Biochemist: The target is a secreted protein or lipoprotein from Kitasatospora, possibly just one domain of it. Its sequence is: MTAYQAWWDVQVDVLGRSDSDGTPLRQYATGSAFTETVISLTQLHDNKLVMIGRPRTSPILKSLDLQANPPTATVEDCLDVTGWHQADASTKEIRDPQPRLSRYPATVVMKKYGNRWLVAEFTREEGKSC

Our starting design is a 70-residue minibinder: SFDDLSDEELERLIRKLYKMLVKLYQKNKDNPDEMIKEVFNIAGVDDEEDKEYFRRELLKQIEILRRRDQ

Structure prediction before any mutation:
């Protein structure tokens, strides 16, 4: 799942700057995953916030359908966000909304376009822990 | 159609749609469908497939805004 991890490296970078300048988001994401990243960047930027730190991923490949068009994979991830915080862009003071789950299950849909696997959907399951 | 836009143009369009939605929501919280139609009208989004794609995401954002008001 190298492509999924590369997508997270990009997420951490752009959300840490609240800005996508110089970052080719469409090389890592498509569909709603791309759209929601852009919206998240806009929300952070307009509120003078950034993300600091990084999450820990625990991805499990749940399905791989190479006969689909485009080829499709489903990944489940118990995402640990203990060390990934919303913070003031200037002071870096932590501004996490409370209450906060430190771990949550996510379902990820990946699709292959040409030679690249992209994250097409990322869905966190609200109200659950893992 | 989104096929005709560069990556930067698409990002700018998404930001524009979201910012317009937030402004309309602050003025009139009562009708999500009308807010979304007005956002598309102002932004010049005419393609029905494009509208349907963004409609789902814009509805999610309205729900997020409503939860913050509570």
């Amino acid at each position: 799942m190298t492509a999924y991890q590369a997508w997270w490296d990009v997420q951490v970078d752009v959300l840490g700057r609240s800005d996508s300048d110089g970052t080719p988001l469409r090389q890592y994401a498509t569909g709603s995953a791309f759209t929601e990243t852009v919206i998240s960047l806009t929300q952070l930027h307009d509120n003078k916030l950034v993300m600091i730190g990084r999450p820990r991923t625990s991805p499990i490949l749940k399905s791989l359908d190479l006969q689909a068009n485009p080829p499709t994979a489903t990944v489940e991830d118990c995402l640990d966000v203990t060390g990934w915080h919303q913070a003031d862009a200037s002071t870096k003071e932590i501004r996490d909304p409370q209450p906060r789950l430190s771990r949550y299950p996510a379902t990820v849909v990946m699709k292959k376009y040409g030679n690249r696997w992209l994250v097409a959907e990322f869905t966190r399951e609200e109200g659950k822990s893992c | 159609s989104f096929d005709d836009l560069s990556d930067e143009e698409l990002e700018r369009l998404i930001r524009k749609l979201y910012k317009m939605l937030v402004k309309l929501y602050q003025k009139n919280k009562d009708n999500p469908d009308e807010m979304i139609k007005e956002v598309f009208n102002i932004a010049g989004v005419d393609d029905e497939e494009d509208k349907e794609y963004f409609r789902r995401e814009l509805l999610k954002q309205i729900e997020i805004l409503r939860r913050r008001d509570q």

Where do they meet?

Structural biologist: On a mostly helical target surface, where Phe34, Thr35, Val38, Ile39 and Thr42 are bordered by polar residues, including Arg26, Glu36, Gln43 and Asp46. The binder covers it with helices 1 and 3. All structures and outcomes here come from computation, not measurement. Each variant is compared with the baseline, the best design so far.

Biochemist: What does Tyr18→Phe + Phe54→Trp + Glu57→Ser do to the binder?

Structural biologist: It underperforms in silico. Originally, Tyr18 lies against the target's Ile39, Thr42 and Gln43, hydrogen-bonding to Gln43. Phe54 touches Thr35, and Glu57 touches Thr35, Glu36 and Ile39. Phenylalanine lacks the bonding hydroxyl, but with no reliable pose, the cause stays open.

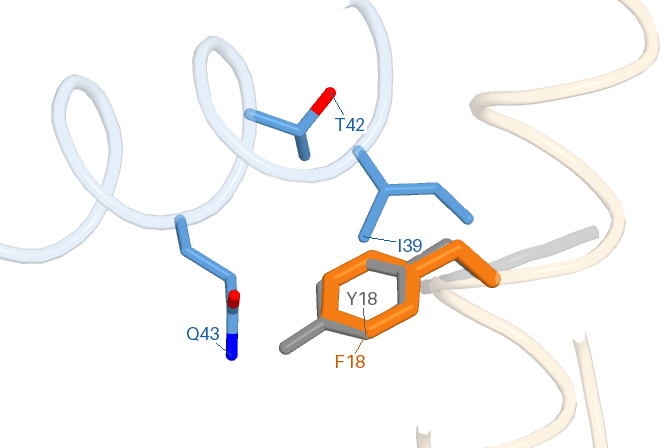
Tyr18→Phe beside Ile39, Thr42 and Gln43, with the old side chain gray, the new one orange and target residues blue. Only one of the repeated predictions is pictured each time, with dashes for its possible hydrogen bonds; the discussion ignores those that don't recur across predictions.

Biochemist: And Glu11→Met + Lys19→Pro + Glu57→Lys?

Structural biologist: It is predicted to bind much more weakly, and its placement is uncertain. Methionine cannot reproduce Glu11's hydrogen bond to the target's Ser20, while proline forfeits Lys19's salt bridge to Asp46 and may distort helix 1. Any of the mutations could contribute.

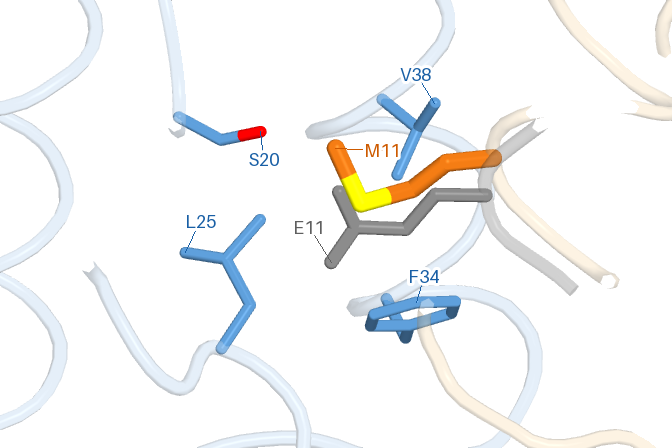
Glu11→Met with target Ser20, Leu25, Phe34 and Val38.

Biochemist: What about Leu10→Phe + Tyr53→Leu + Glu57→Gly?

Structural biologist: That ranks far lower, with no dependable pose. Baseline Leu10 rests on the target's Phe34, and Tyr53 hydrogen-bonds to Thr35 and the backbone of Gly31 and Ser32. Leucine cannot make those bonds and glycine may loosen helix 3, but their effects are inseparable here.

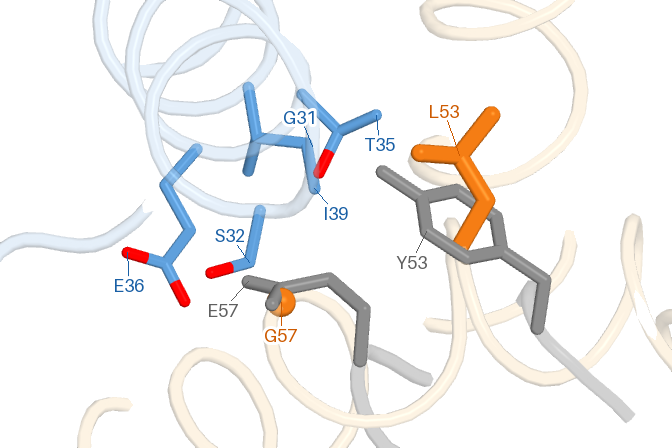
Tyr53→Leu and Glu57→Gly near target Gly31, Ser32, Thr35, Glu36 and Ile39.

Biochemist: Glu57→Asp on its own?

Structural biologist: It comes out behind in the prediction, without a settled pose. Aspartate keeps the negative charge that sat near the target's Glu36, and probably has less reach for packing on Thr35 and Ile39.

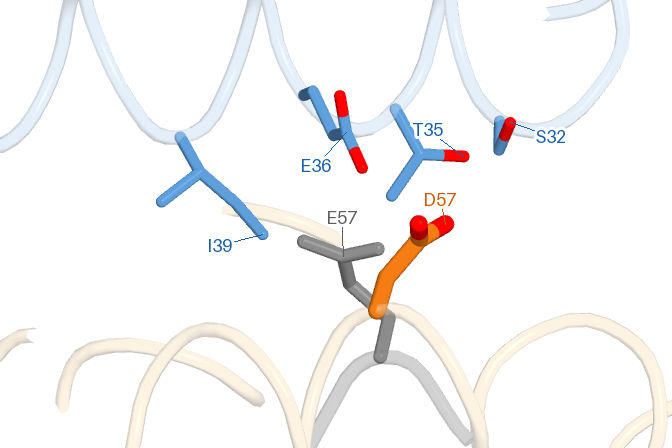
Glu57→Asp with target Ser32, Thr35, Glu36 and Ile39.

Biochemist: And reversing the charge with Glu57→Lys?

Structural biologist: That is expected to be a much weaker binder. Lysine might seem a natural partner for the target's Glu36, yet no trustworthy pose emerges, and the original contacts don't explain why.

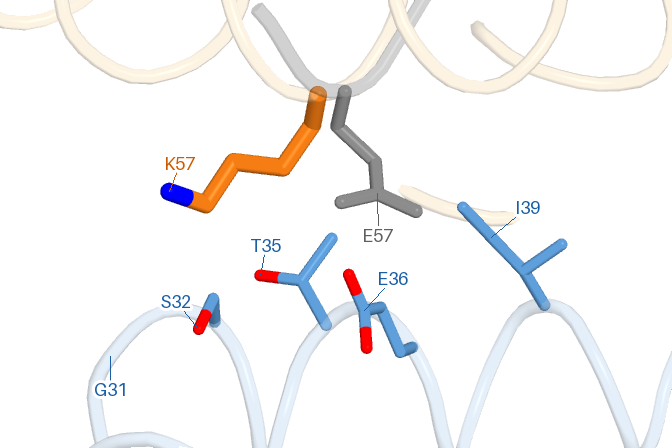
Glu57→Lys near target Ser32, Thr35, Glu36 and Ile39.

Biochemist: How does Asp7→Glu + Leu10→Asp + Phe54→Glu fare?

Structural biologist: It underperforms badly in silico and cannot be placed with confidence. Asp7 lay against the target's Arg26, Leu10 against Phe34 and Phe54 against Thr35. Turning the latter two into acids plausibly costs hydrophobic packing, though neither is isolated.

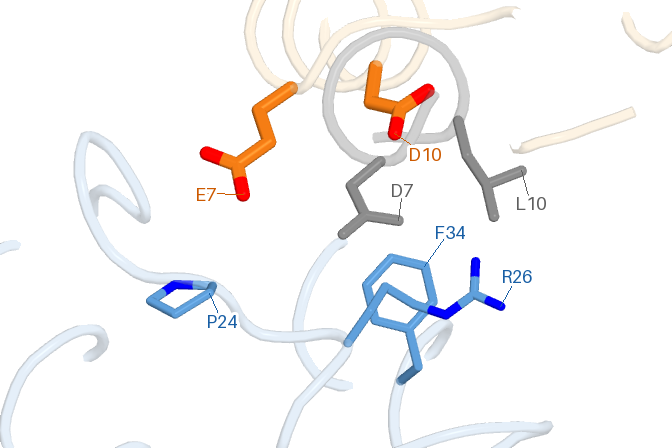
Asp7→Glu and Leu10→Asp laid onto the earlier pose, near target Pro24, Arg26 and Phe34.

Biochemist: What happens with Ile14→Asn?

Structural biologist: It ranks far lower. Ile14 nestles among the target's Phe34, Thr35, Val38 and Ile39. The variant has no reliable pose, but a polar amide probably suits that largely nonpolar patch poorly.

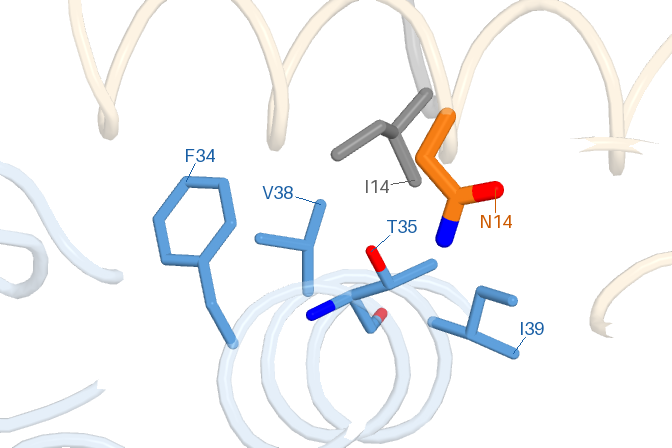
Ile14→Asn laid onto the earlier pose, among target Phe34, Thr35, Val38 and Ile39.

Biochemist: Tyr18→Leu + Phe54→Ile + Glu57→Leu?

Structural biologist: The prediction puts it far behind, with its position unresolved. The aromatic rings that met the target's Thr35, Ile39, Thr42 and Gln43 are gone. Shape may matter beyond hydrophobicity, although Leu57 could also be responsible.

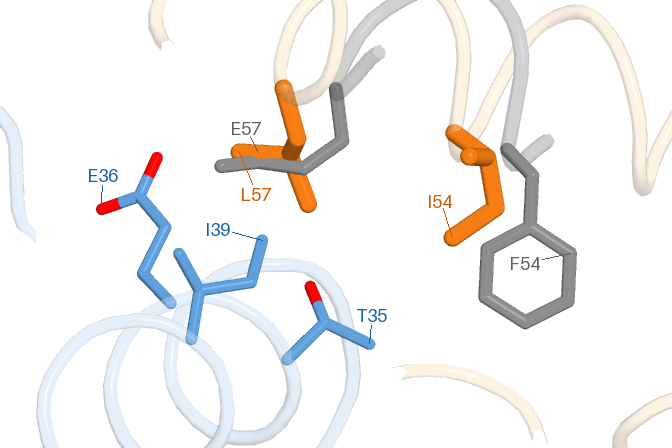
Glu57→Leu and Phe54→Ile with target Thr35, Glu36 and Ile39.

Biochemist: What does Glu11→Lys do?

Structural biologist: It ranks about level. Glutamate hydrogen-bonded to the target's Ser20 and touched Phe34 and Val38. Lysine bonds to the backbone of Ser20 and Thr23 and touches Leu25 and Val38, while binder Glu8 comes near the like-charged Asp21. A long polar side chain of either charge seems acceptable.

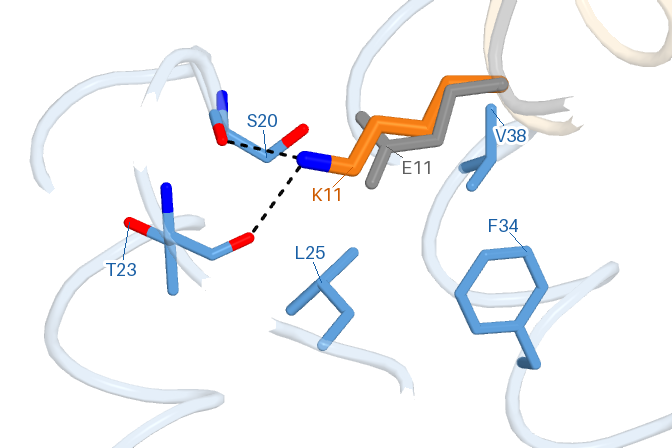
Glu11→Lys with target Ser20, Thr23, Leu25, Phe34 and Val38.

Biochemist: And the binder's Gln26→Asn?

Structural biologist: Predicted binding is essentially unchanged. Neither amide, on helix 1, keeps any regular contact with the target.

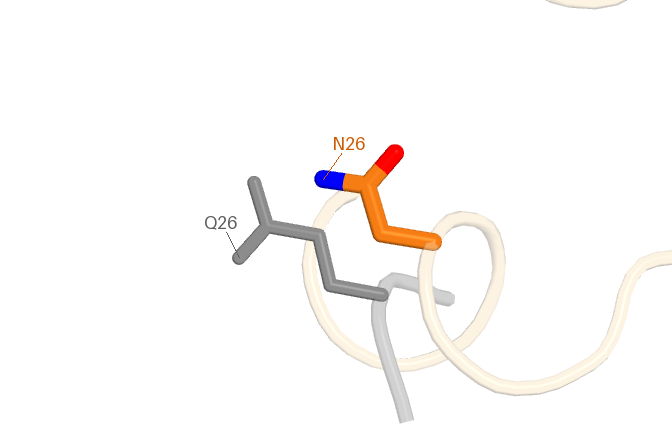
Gln26→Asn, with no target residue close enough to draw.

Biochemist: Lys19→Arg?

Structural biologist: It is predicted to bind more tightly and becomes the baseline. Like lysine, arginine lies on the target's Thr42 and forms a salt bridge with Asp46. Its broad guanidinium group may engage the carboxylate better, but the contacts alone don't show that. Binder Tyr18 loses its hydrogen bond to Gln43, so that bond looks dispensable.

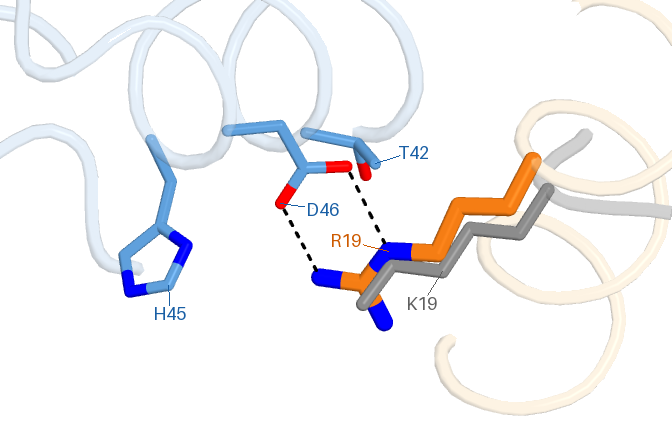
Lys19→Arg with target Thr42, His45 and Asp46.

Biochemist: With Arg19 in place, what about Gln61→Trp?

Structural biologist: It comes out far behind in the prediction. Tryptophan keeps glutamine's contact with the target's Ile39 and adds Thr35. However, binder Ile14 loses Ile39, and Tyr53 loses its packing on Gly31 and its bond to Ser32's backbone. The bulky ring apparently disturbs the surrounding fit.

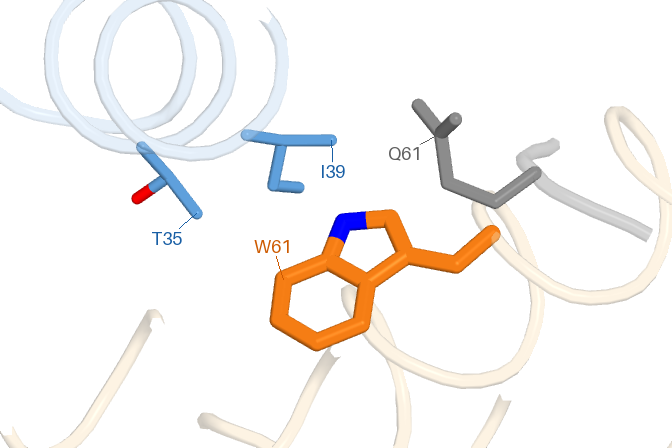
Gln61→Trp with target Thr35 and Ile39.

Biochemist: And Arg19→Ile?

Structural biologist: That is expected to be a weaker binder. Isoleucine still touches the target's Thr42 but cannot pair with Asp46. Binder Leu10 gains contact with Arg26 and Tyr18 recovers its bond to Gln43, yet these seemingly don't repay the lost salt bridge.

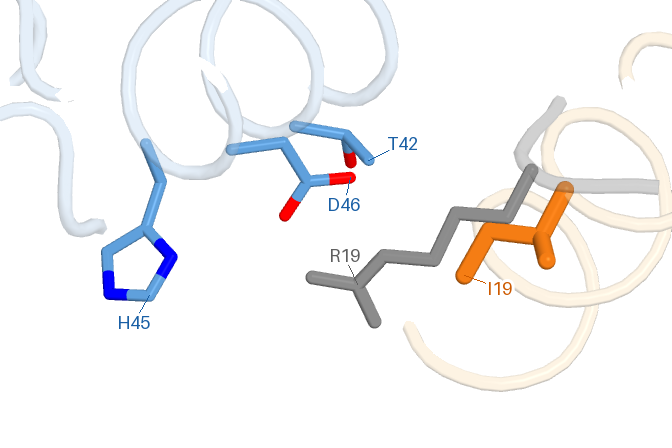
Arg19→Ile with target Thr42, His45 and Asp46.

Biochemist: How does Glu57→Ile do?

Structural biologist: It outperforms the baseline in silico and is carried forward. Glutamate lay against the target's Ile39 and the like-charged Glu36. Isoleucine settles on Ser32 and Thr35 instead, and binder Phe54 regains contact with Thr35. Since lysine also removed the negative charge and ranked far lower, I infer that compact nonpolar packing matters beyond any relief of repulsion.

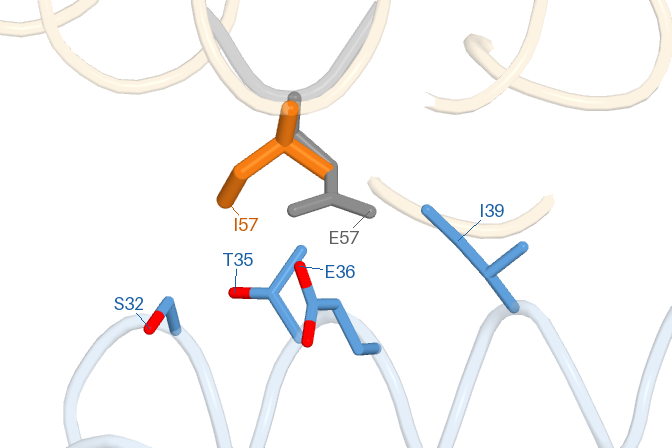
Glu57→Ile with target Ser32, Thr35, Glu36 and Ile39.

Biochemist: Glu49→Asp?

Structural biologist: The prediction is about even. This helix 3 position has no persistent target contact with either acid, so the baseline keeps glutamate.

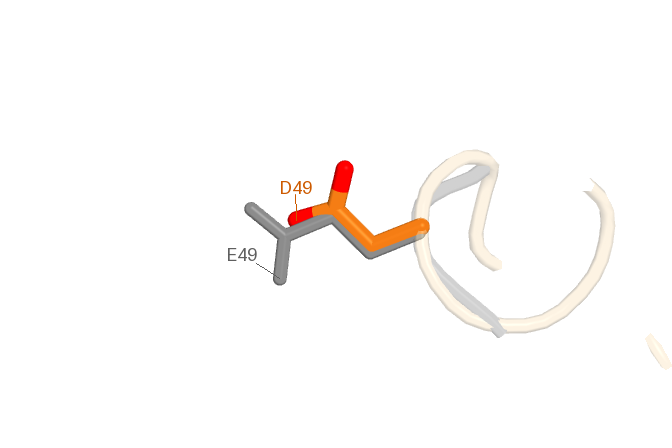
Glu49→Asp, with no target residue close enough to draw.

Biochemist: What about Leu10→Trp + Glu11→Val + Arg19→Tyr?

Structural biologist: It is predicted to bind far more weakly. Positions 10 and 11 both leave the target's Phe34, with Trp10 touching Arg26, and Val11 touching Thr23 and Val38 without the Ser20 bond. Tyr19 stays on Thr42 but swaps the Asp46 salt bridge for a hydrogen bond. Binder Arg15 moves from Thr42 to Ser20, and Asp7 meets Thr23. Helix 1 seems to sit differently, with no single mutation clearly responsible.

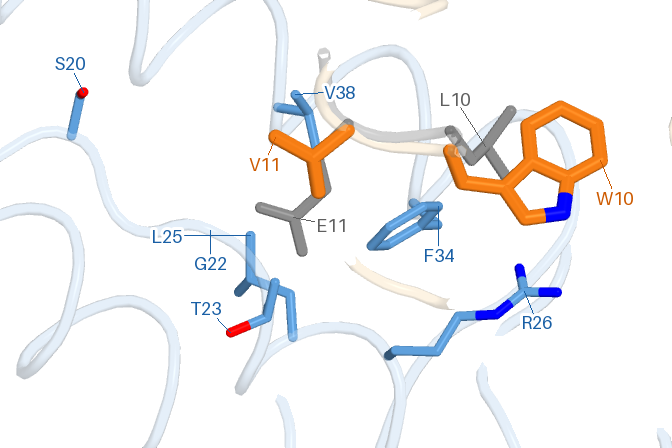
Glu11→Val and Leu10→Trp near target Ser20, Thr23, Arg26, Phe34 and Val38.

Biochemist: And Phe2→Lys + Val39→Ala + Tyr53→His in the binder?

Structural biologist: It ranks higher, and all three enter the baseline. His53 keeps tyrosine's contact with the target's Gly31 and its hydrogen bond to Thr35, but loses the backbone bonds and the packing on Thr35. Lys2, in a loop, now just grazes Arg26, while position 39, on helix 2, stays clear of the target. Binder Glu11 also loses Phe34. These contacts don't explain the gain or single out a mutation.

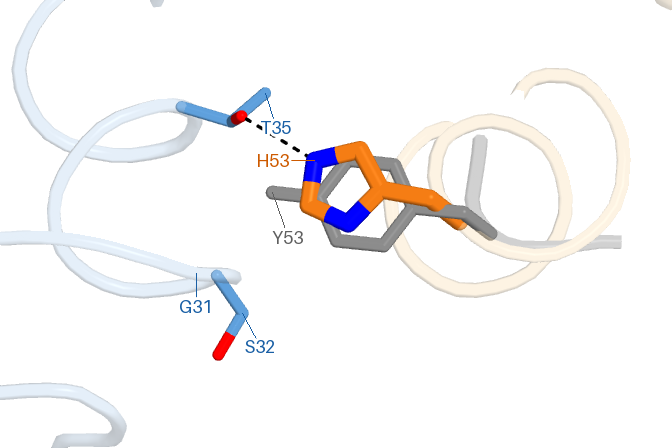
Tyr53→His with target Gly31, Ser32 and Thr35.

Biochemist: Ile62→Val?

Structural biologist: It performs much the same in silico and isn't kept. Neither side chain on this part of helix 3 consistently reaches the target.

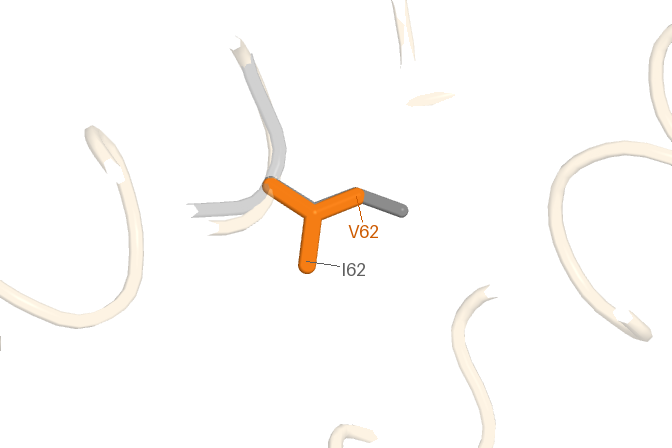
Ile62→Val, with no target residue close enough to draw.

Biochemist: What does Ile14→Gln do?

Structural biologist: It is expected to be a far weaker binder, with no convincing pose. Glutamine is longer than asparagine but still brings an amide to the target's Phe34, Thr35, Val38 and Ile39. Together, the two variants suggest this patch needs a hydrophobic partner.

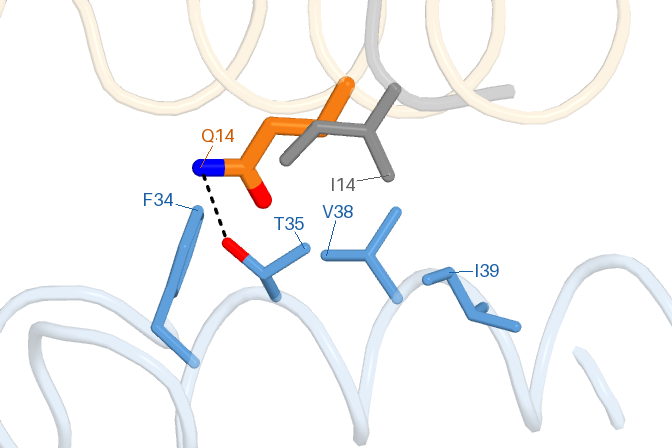
Ile14→Gln among target Phe34, Thr35, Val38 and Ile39.

Biochemist: So which design is best overall?

Structural biologist: The one carrying Phe2→Lys + Lys19→Arg + Val39→Ala + Tyr53→His + Glu57→Ile. It ranks far above the start, with a confidently predicted interface. Its sequence is: SKDDLSDEELERLIRKLYRMLVKLYQKNKDNPDEMIKEAFNIAGVDDEEDKEHFRRILLKQIEILRRRDQ

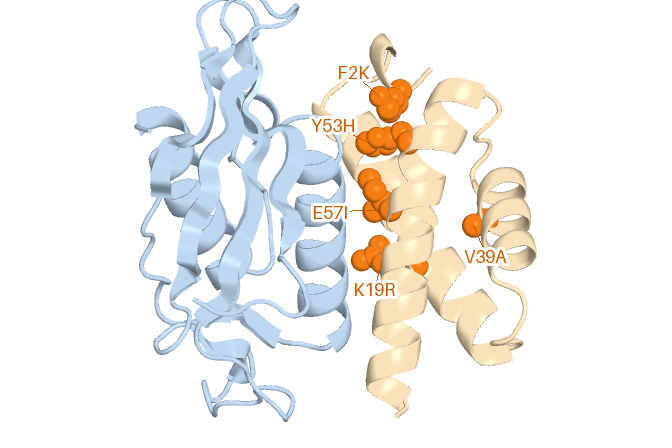
The final complex, with the target pale blue, the binder pale orange and side chains that differ from the start as orange spheres.

Biochemist: What does this target want from a binder?

Structural biologist: The predictions favor a hydrophobic center with polar edges. Binder Ile14 covers the target's Phe34, Thr35, Val38 and Ile39, flanked by Leu10 on Phe34 and Tyr18 on Ile39, Thr42 and Gln43. On helix 3, Phe54 and a compact nonpolar Ile57 meet Thr35, while histidine or tyrosine at 53 hydrogen-bonds to it. Leu10, Tyr18 and Phe54 change only in combinations, so their individual needs are less certain.

At the edges, the predictions favor a positive residue at 19, preferably arginine, for the target's Asp46, and a long polar one at 11 for Ser20. The final model also pairs binder Asp7, Lys60 and Arg67 with target Arg26, Glu36 and Glu126, respectively, though no variant isolates those salt bridges. The predictions argue against polar amides at 14, aspartate or lysine at 57, a bulky tryptophan at 61, and giving up the positive charge at 19.